# A minibinder against ribonuclease H, round by round

Our target was ribonuclease H from the Rhizobium/Agrobacterium group: MNQLAHPAISGPFHIYVDGSYDPALKRGGWAFAVVDGDAIIETRSGRCDVTSNNTIELLAALQASEWAVAEAAAQQVIIWTDSRHVFEGCDRWRHIWKNNGWRRYSPNPRSRNRALVDAPLWKRLSDCLETHQSLRVEWCKGHDGNAGNERADALANAARDAGA

We started from this 67-residue minibinder: MEELFKEIKRLAKKKEITKKDYQKLVKLAKKAGFPEEDIFYILIEMLVDEMGVDNFDEAFERLEKFR

Predicted complex (target, then binder):
Amino acid sequence: MNQLAHPAISGPFHIYVDGSYDPALKRGGWAFAVVDGDAIIETRSGRCDVTSNNTIELLAALQASEWAVAEAAAQQVIIWTDSRHVFEGCDRWRHIWKNNGWRRYSPNPRSRNRALVDAPLWKRLSDCLETHQSLRVEWCKGHDGNAGNERADALANAARDAGA
Amino acid sequence: MEELFKEIKRLAKKKEITKKDYQKLVKLAKKAGFPEEDIFYILIEMLVDEMGVDNFDEAFERLEKFR
């Protein structure tokens, strides 16, 4: 009997992302931890010169999303962020921005060319979400005692604090 | 759109937004032609823009209770 191609989509990988920002040094660390059941099966992290916490949080979600597209295309994947900015961007705003040419609506009617902060990163993240049909981003409270969340937090801080 | 912009600017200077304020913003946004399902998110973005990028959580919290 020919098996259906997708009954083997196993339960989701849970990817916990975190960004950590030092405003004095304009430096951030991003990280993610991939959890399958009770096991952390993958971690990644990196340092980035950034000018806002929102950017480093977005970068963390982007890195996890690109990993999911490249390495987990056949899996259900849930990315957990403690950034409301990232969550609401993925959930709703990306559709609004895309429909508006990847620009923000300006509250000043005479300034219609309002650039979207981090538009290239948002475009890449949105492309991942459109490419991987079983990938979604969800919000979680930070520091909730979850091992994956705590590992991502620690990795993001370590990456931020790593020497030059 | 000018009325919506003026009201966003006025409310960005306040510490609280009342339900009556929110209903006025929604009415103005509908008048400006925004799809109803988008209005909450567009209002947040406009408020953050007036308050400053670092104020996203505050802007969201001011309006979230009326969603």

The site on the target had a helical face, carrying Arg84, His85, Glu88, Arg92, Trp93, Ile96 and Trp97, and beside it a loop from Arg104 to Asn108. The binder laid helix 3 across both, with helix 4 toward Arg84 and helix 1 toward the loop.

Every structure and binding effect here came from computation, not measurement. In each round, a script made substitutions in the binder's best version so far, which we'll call the baseline.

## The helical face

Round 1 changed Phe56 to Leu and Glu61 to Asp, both in helix 4. Predicted association was on par with the baseline. Leucine gave up the target's Arg84 but still reached His85 and Trp93, so the ring seemed dispensable. Neither acid at 61 made lasting contact.

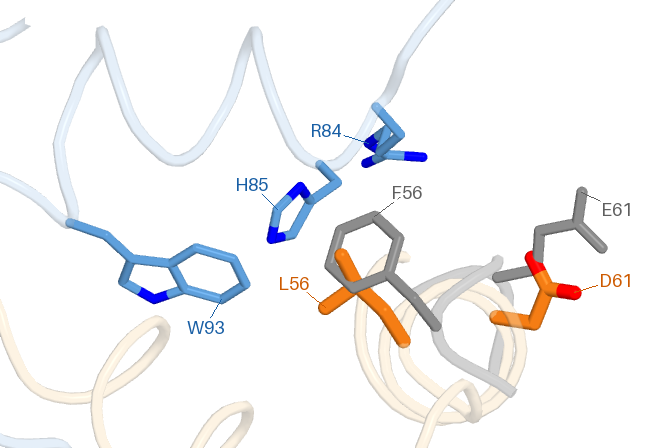
Phe56 to Leu and Glu61 to Asp with target Arg84, His85 and Trp93; in all close-ups, old side chains are gray, new ones orange and target residues blue. Each close-up shows one of several predicted models, with close polar atoms joined by dashes; the text goes by what most predictions agree on, which may be fewer bonds.

Round 2 tried Tyr41 to Phe in helix 3, with Phe60 to Leu in helix 4. Predicted binding stayed about the same. Phe41 kept its place against the target's Arg92 and Trp93 and added Ile96, suggesting little need for the hydroxyl. Leu60 held Arg84 but lost Glu88.

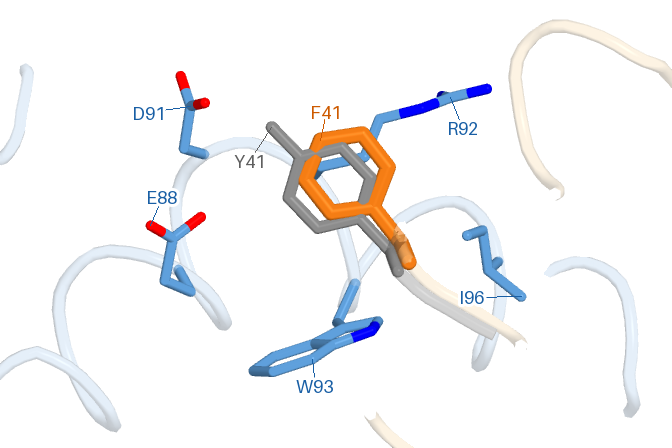
Tyr41 to Phe with target Arg92, Trp93 and Ile96.

Round 3 made Asp38 to Glu in helix 3. Think of it as neutral for predicted binding. The longer acid still lay against the target's Ile96 but dropped the salt bridge to Arg92, which apparently contributed little.

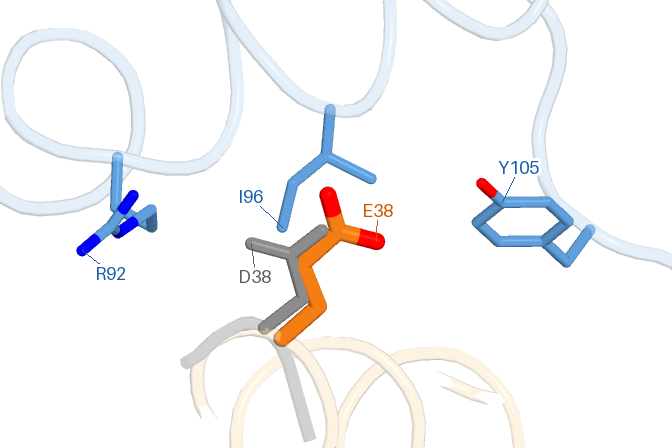
Asp38 to Glu with target Arg92, Ile96 and Tyr105.

Round 4 changed Glu45 to Met, midway along helix 3. The computed result was tighter binding. Glutamate had hydrogen-bonded to the target's Trp97 and leaned on Arg104; methionine nestled among Trp93, Ile96, Trp97 and Tyr105. Burying a charge is costly, and a flexible nonpolar chain presumably suited this greasy pocket better. This became the baseline.

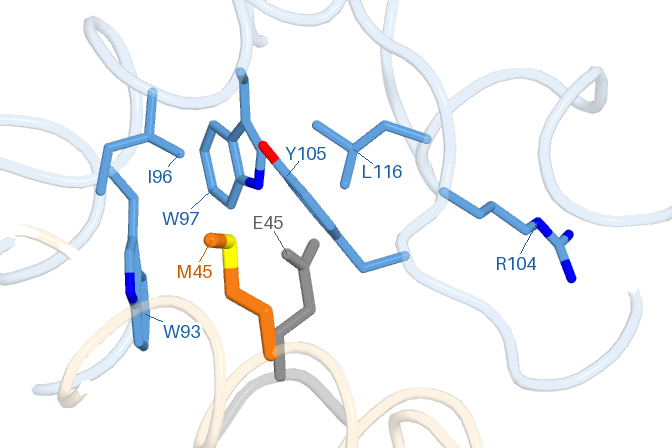
Glu45 to Met with target Trp93, Ile96, Trp97, Arg104 and Tyr105.

Round 5 took Met45 back to Glu, with Asn55 to Asp in a binder loop. In the model, this looked like a worse binder. Glu45 regained its hydrogen bond to the target's Trp97 but left Ile96 and Tyr105, while Asp55 only grazed target Asn54. That fitted round 4, and we kept methionine.

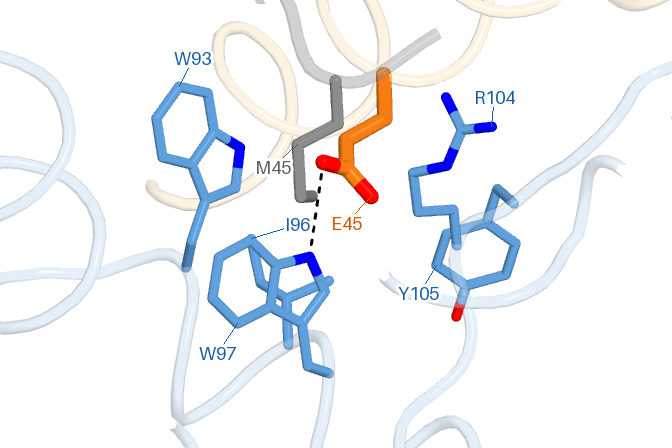
Met45 to Glu with target Trp93, Ile96, Trp97, Arg104 and Tyr105.

## The flanks of the site

Round 6 paired Met1 to Ile, at the N-terminus, with Glu50 to Lys in helix 3. The variant was predicted to bind worse. Position 1 shifted its faint contact from the target's Arg112 to Pro107, position 50 lost its own with Pro107, and Met45 slipped off Ile96. Added positive charge may have been unwelcome near this arginine-rich loop, though neither substitution was tested alone.

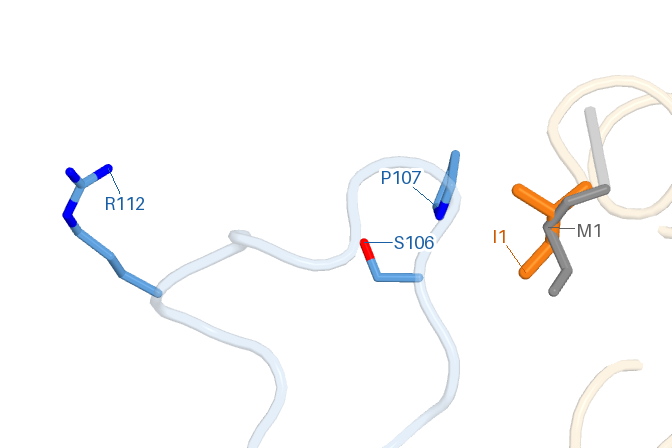
Met1 to Ile with target Ser106, Pro107 and Arg112.

Round 7 combined Met45 to Ala with Phe60 to Tyr. Predicted association was disfavored relative to the baseline. Alanine was too short to reach the target's Trp93 pocket. Tyr60 kept the ring against Arg84 and Glu88 and added a hydrogen bond to Glu88, but the emptied pocket probably outweighed it.

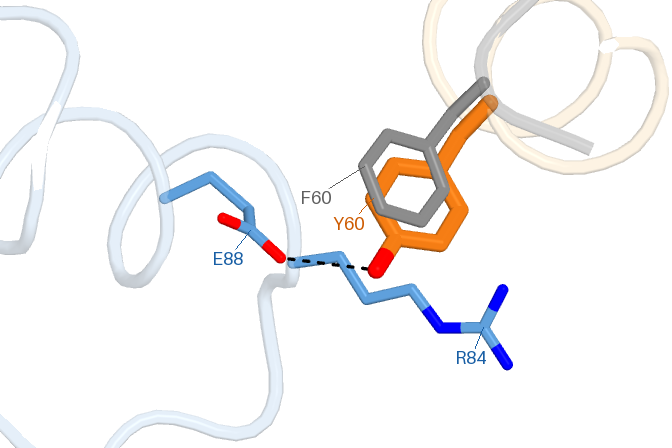
Phe60 to Tyr with target Arg84 and Glu88.

Round 8 brought Tyr41 to Arg, and Val53 to Gly in the loop after helix 3. Predicted binding deteriorated sharply. Arg41 formed salt bridges with the target's Glu88 and Asp91, but sat near the like-charged Arg92 and lost the backbone hydrogen bond to Trp93. Gly53 lost valine's backbone hydrogen bond to target Asn54. Repulsion, a looser loop or both could have been responsible.

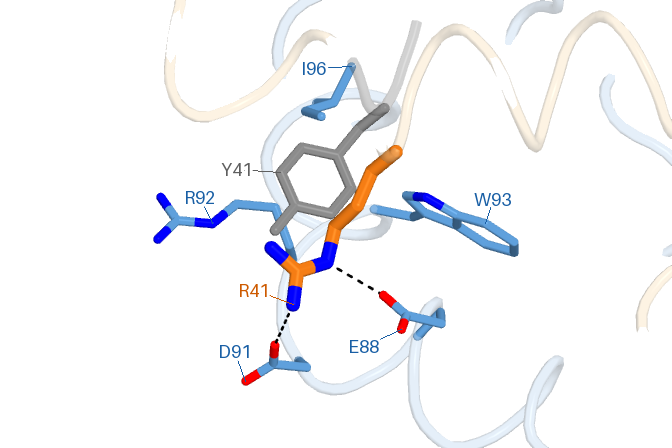
Tyr41 to Arg with target Glu88, Asp91, Arg92 and Trp93.

Round 9 made Phe5 to Ala and Arg10 to Lys, both in helix 1. Think of the pair as a predicted upgrade. Phenylalanine had covered the target's Ser106, Pro107 and Arg112, whereas alanine touched only Pro107. Yet the binder's Lys9 now reached Pro107, and its Met1 and Glu2 engaged Arg112. Removing bulk may have let the helix settle against the loop, although an indirect effect of position 10, off the interface throughout, remained possible. Both substitutions entered the baseline.

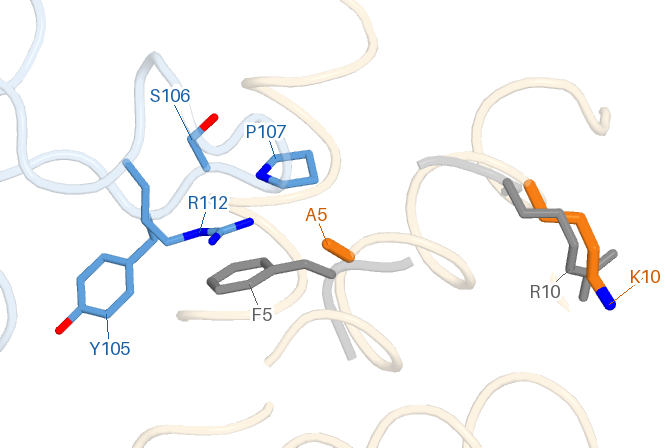
Phe5 to Ala and Arg10 to Lys with target Ser106, Pro107 and Arg112.

Round 10 changed Phe34 to Arg, in the loop before helix 3, and Asp38 to Gly. The computed result was far weaker binding. The model could not place this variant reliably. The original residues had rested on the target's Tyr105 and Ile96, so the pair plausibly stripped cover from that nonpolar patch, and glycine may have destabilized the helix.

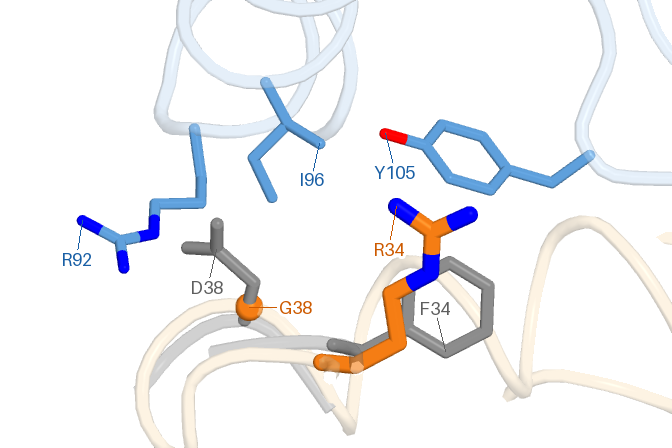
Phe34 to Arg and Asp38 to Gly, overlaid on the baseline's pose, with target Arg92, Ile96 and Tyr105.

Round 11 tried Tyr41 to Val. As modelled, it looked like neither a better nor a worse binder. Valine lost the target's Arg92 but kept Trp93 and Ile96. Together with Phe41, this suggested that nonpolar contact mattered here more than a ring.

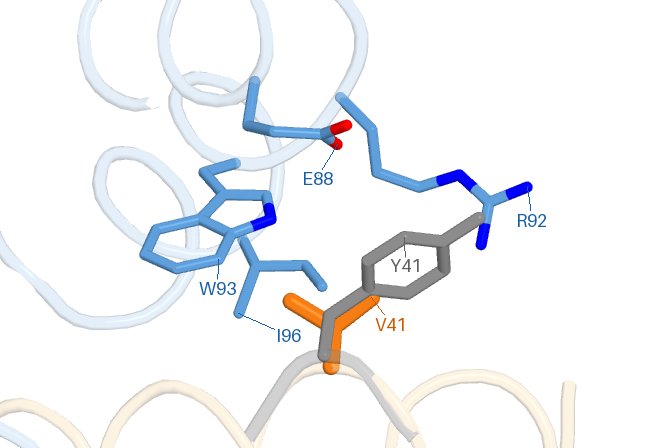
Tyr41 to Val with target Arg92, Trp93 and Ile96.

Round 12 made Lys9 to Arg in helix 1. The variant was expected to bind about equally. Both long chains lay against the target's Pro107, and arginine added a hydrogen bond to its backbone, perhaps worth little where water competes. Lysine stayed.

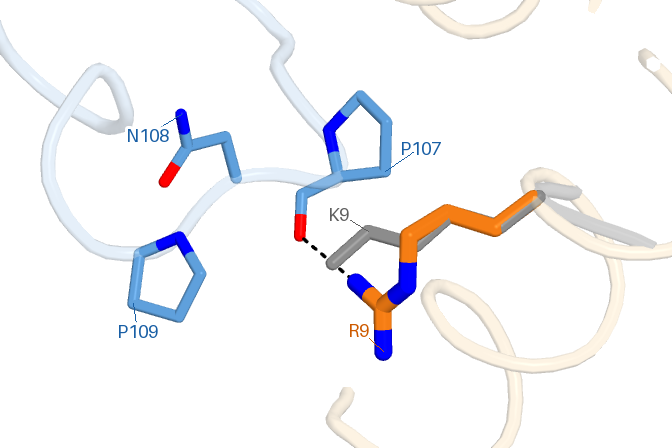
Lys9 to Arg with target Pro107, Asn108 and Pro109.

Round 13 joined Phe40 to His, in helix 3, with Phe60 to Tyr. Predicted association was favored over the baseline. Position 40 stayed off the interface. Phe60 had by now touched only the target's Glu88; tyrosine hydrogen-bonded to it and reached Arg84 too, although the binder's Glu2 and Glu64 lost their salt bridges. With Met45 intact this time, the hydroxyl was a plausible explanation, but His40 could have contributed. Both were carried forward.

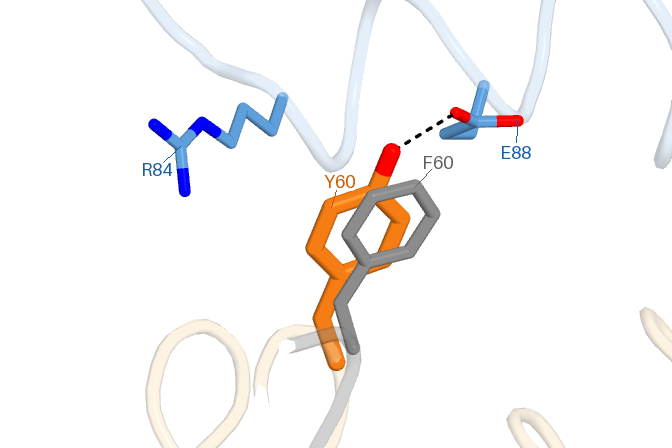
Phe60 to Tyr with target Arg84 and Glu88.

## Helix 3 and the Pro107 loop

Round 14 changed Ile42 to Met and Asp49 to Tyr, both in helix 3. Predicted binding fell steeply. Position 42 kept the target's Ile96 and Tyr105. Asp49 had hydrogen-bonded to Ser106 and touched Pro107, but tyrosine turned toward Arg104 and Val117, and the binder's Met1 and Lys9 lost their contacts. That pointed to position 49, without isolating it.

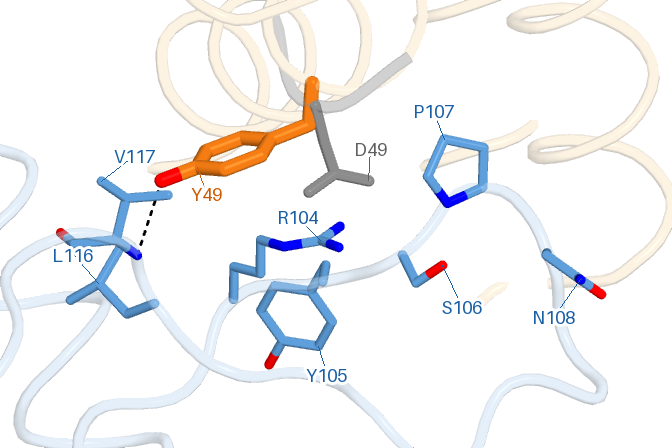
Asp49 to Tyr with target Arg104, Ser106, Pro107 and Val117.

Round 15 made Glu50 to Pro, late in helix 3. Think of it as a major predicted downgrade. Both residues touched the target's Pro107, so the contacts offered no explanation. Proline lacks the backbone NH that a helix uses and may have distorted this turn.

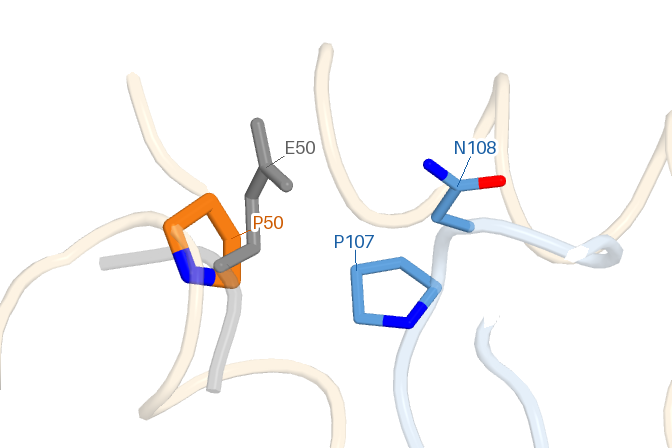
Glu50 to Pro with target Pro107 and Asn108.

Round 16 tried Asp49 to Gly. The calculation gave much weaker binding. Glycine lost the hydrogen bond to the target's Ser106 and merely brushed Arg104, while the binder's Met1, Ile8 and Lys9 also let go. Aspartate seemed to anchor the target loop, though glycine's flexibility may have added to the loss.

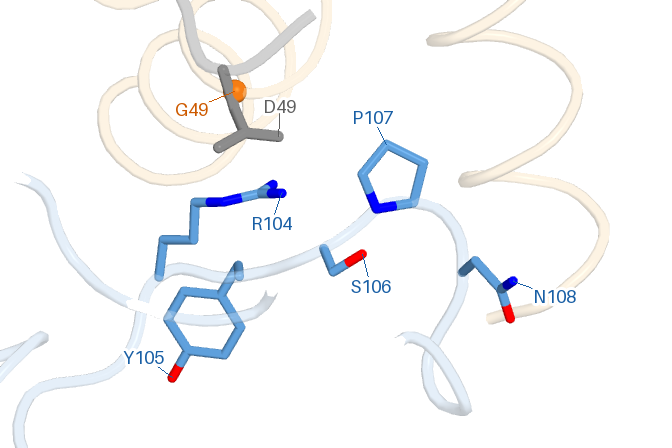
Asp49 to Gly with target Arg104, Ser106 and Pro107.

Round 17 paired Asp49 to Lys with Asp54 to Glu in the binder's following loop. The prediction looked far worse than the baseline. No dependable arrangement of the complex emerged. Asp54 had only skimmed the target's Thr51 and Ser52, so the likelier cause was replacing the partner of Ser106 with a positive charge near Arg104.

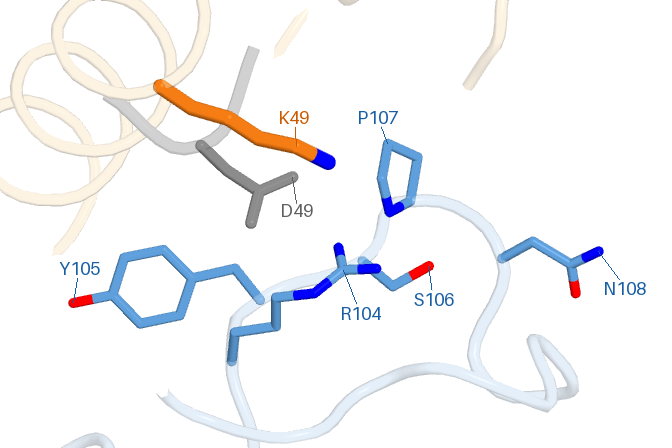
Asp49 to Lys with target Arg104, Ser106 and Pro107.

Round 18 combined Ala5 to Trp with Met45 to Lys. The variant was predicted to bind much worse. Again, its placement was uncertain. Tryptophan might have crowded the target's Pro107, where alanine had fitted, and lysine would have brought charge into the Trp93 pocket. Either fitted earlier rounds.

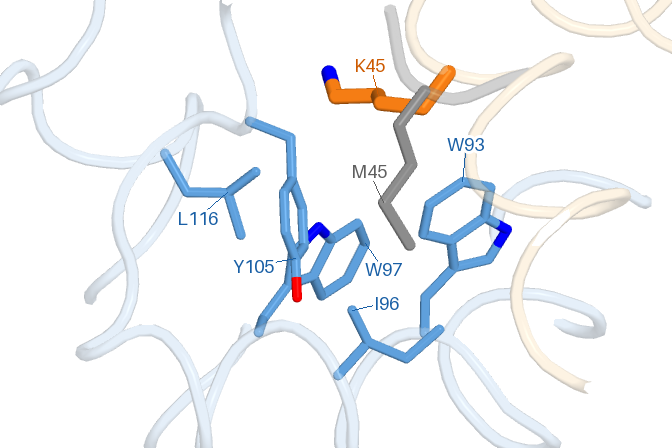
Met45 to Lys with target Trp93, Ile96, Trp97 and Tyr105.

Round 19 changed Met46 to Gln in helix 3. Predicted association was strongly disfavored relative to the baseline. Methionine had lain against the target's Tyr105 and Pro107. Glutamine kept Pro107 but traded packing on Tyr105 for a hydrogen bond to its backbone, and the binder's Ile8 and Lys9 came off Pro107. The polar bond apparently could not replace the nonpolar fit.

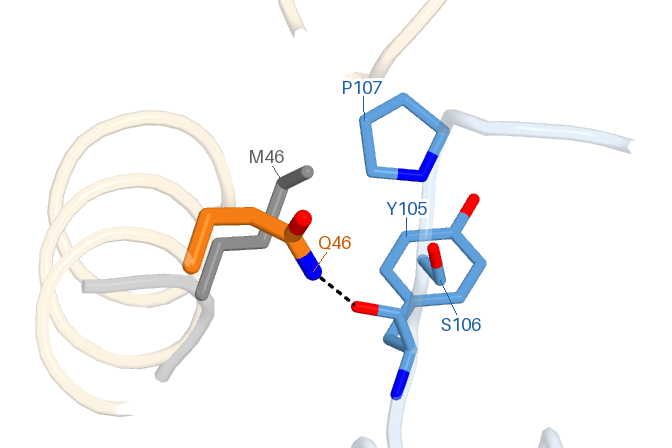
Met46 to Gln with target Tyr105, Ser106 and Pro107.

## What this target wants

The best design was the baseline from round 13, carrying Phe5 to Ala, Arg10 to Lys, Phe40 to His, Glu45 to Met and Phe60 to Tyr. It was predicted to bind far better than the start, with a confidently modelled interface.

Its sequence was: MEELAKEIKKLAKKKEITKKDYQKLVKLAKKAGFPEEDIHYILIMMLVDEMGVDNFDEAYERLEKFR

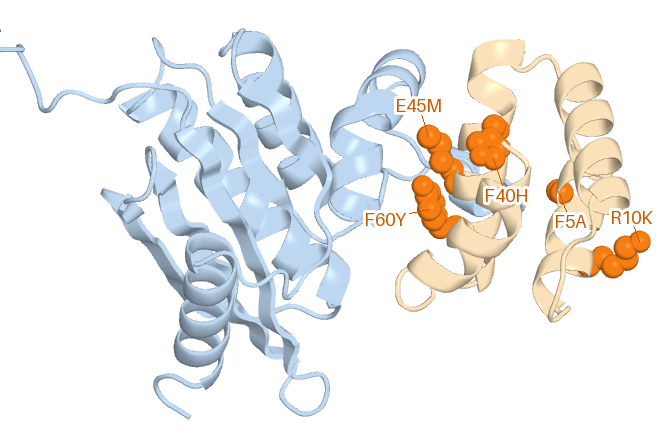
The final complex, with the target pale blue, the binder pale orange and side chains that differ from the start as orange spheres.

The predictions favored a nonpolar center on helix 3: Met45 among the target's Trp93, Ile96, Trp97 and Tyr105, Met46 against Tyr105 and Pro107, and Tyr, Phe or Val at 41. Beside it, they favored Asp49, the short hydrogen-bond acceptor for target Ser106, since every variant replacing it fared far worse. On the flanks, they leaned toward a small residue at binder position 5 and tyrosine at 60 facing target Glu88, though each arrived with a second substitution.

They argued against charge or a very short side chain at 45, a polar replacement at 46 and proline at 50. Less certainly, they discouraged glycine at 38 or 53 and new positive charge at 34, 41, 49 or 50. Extra hydrogen bonds and salt bridges were no guarantee of better predicted binding; the model favored designs that kept the nonpolar pocket filled and the Pro107 loop held.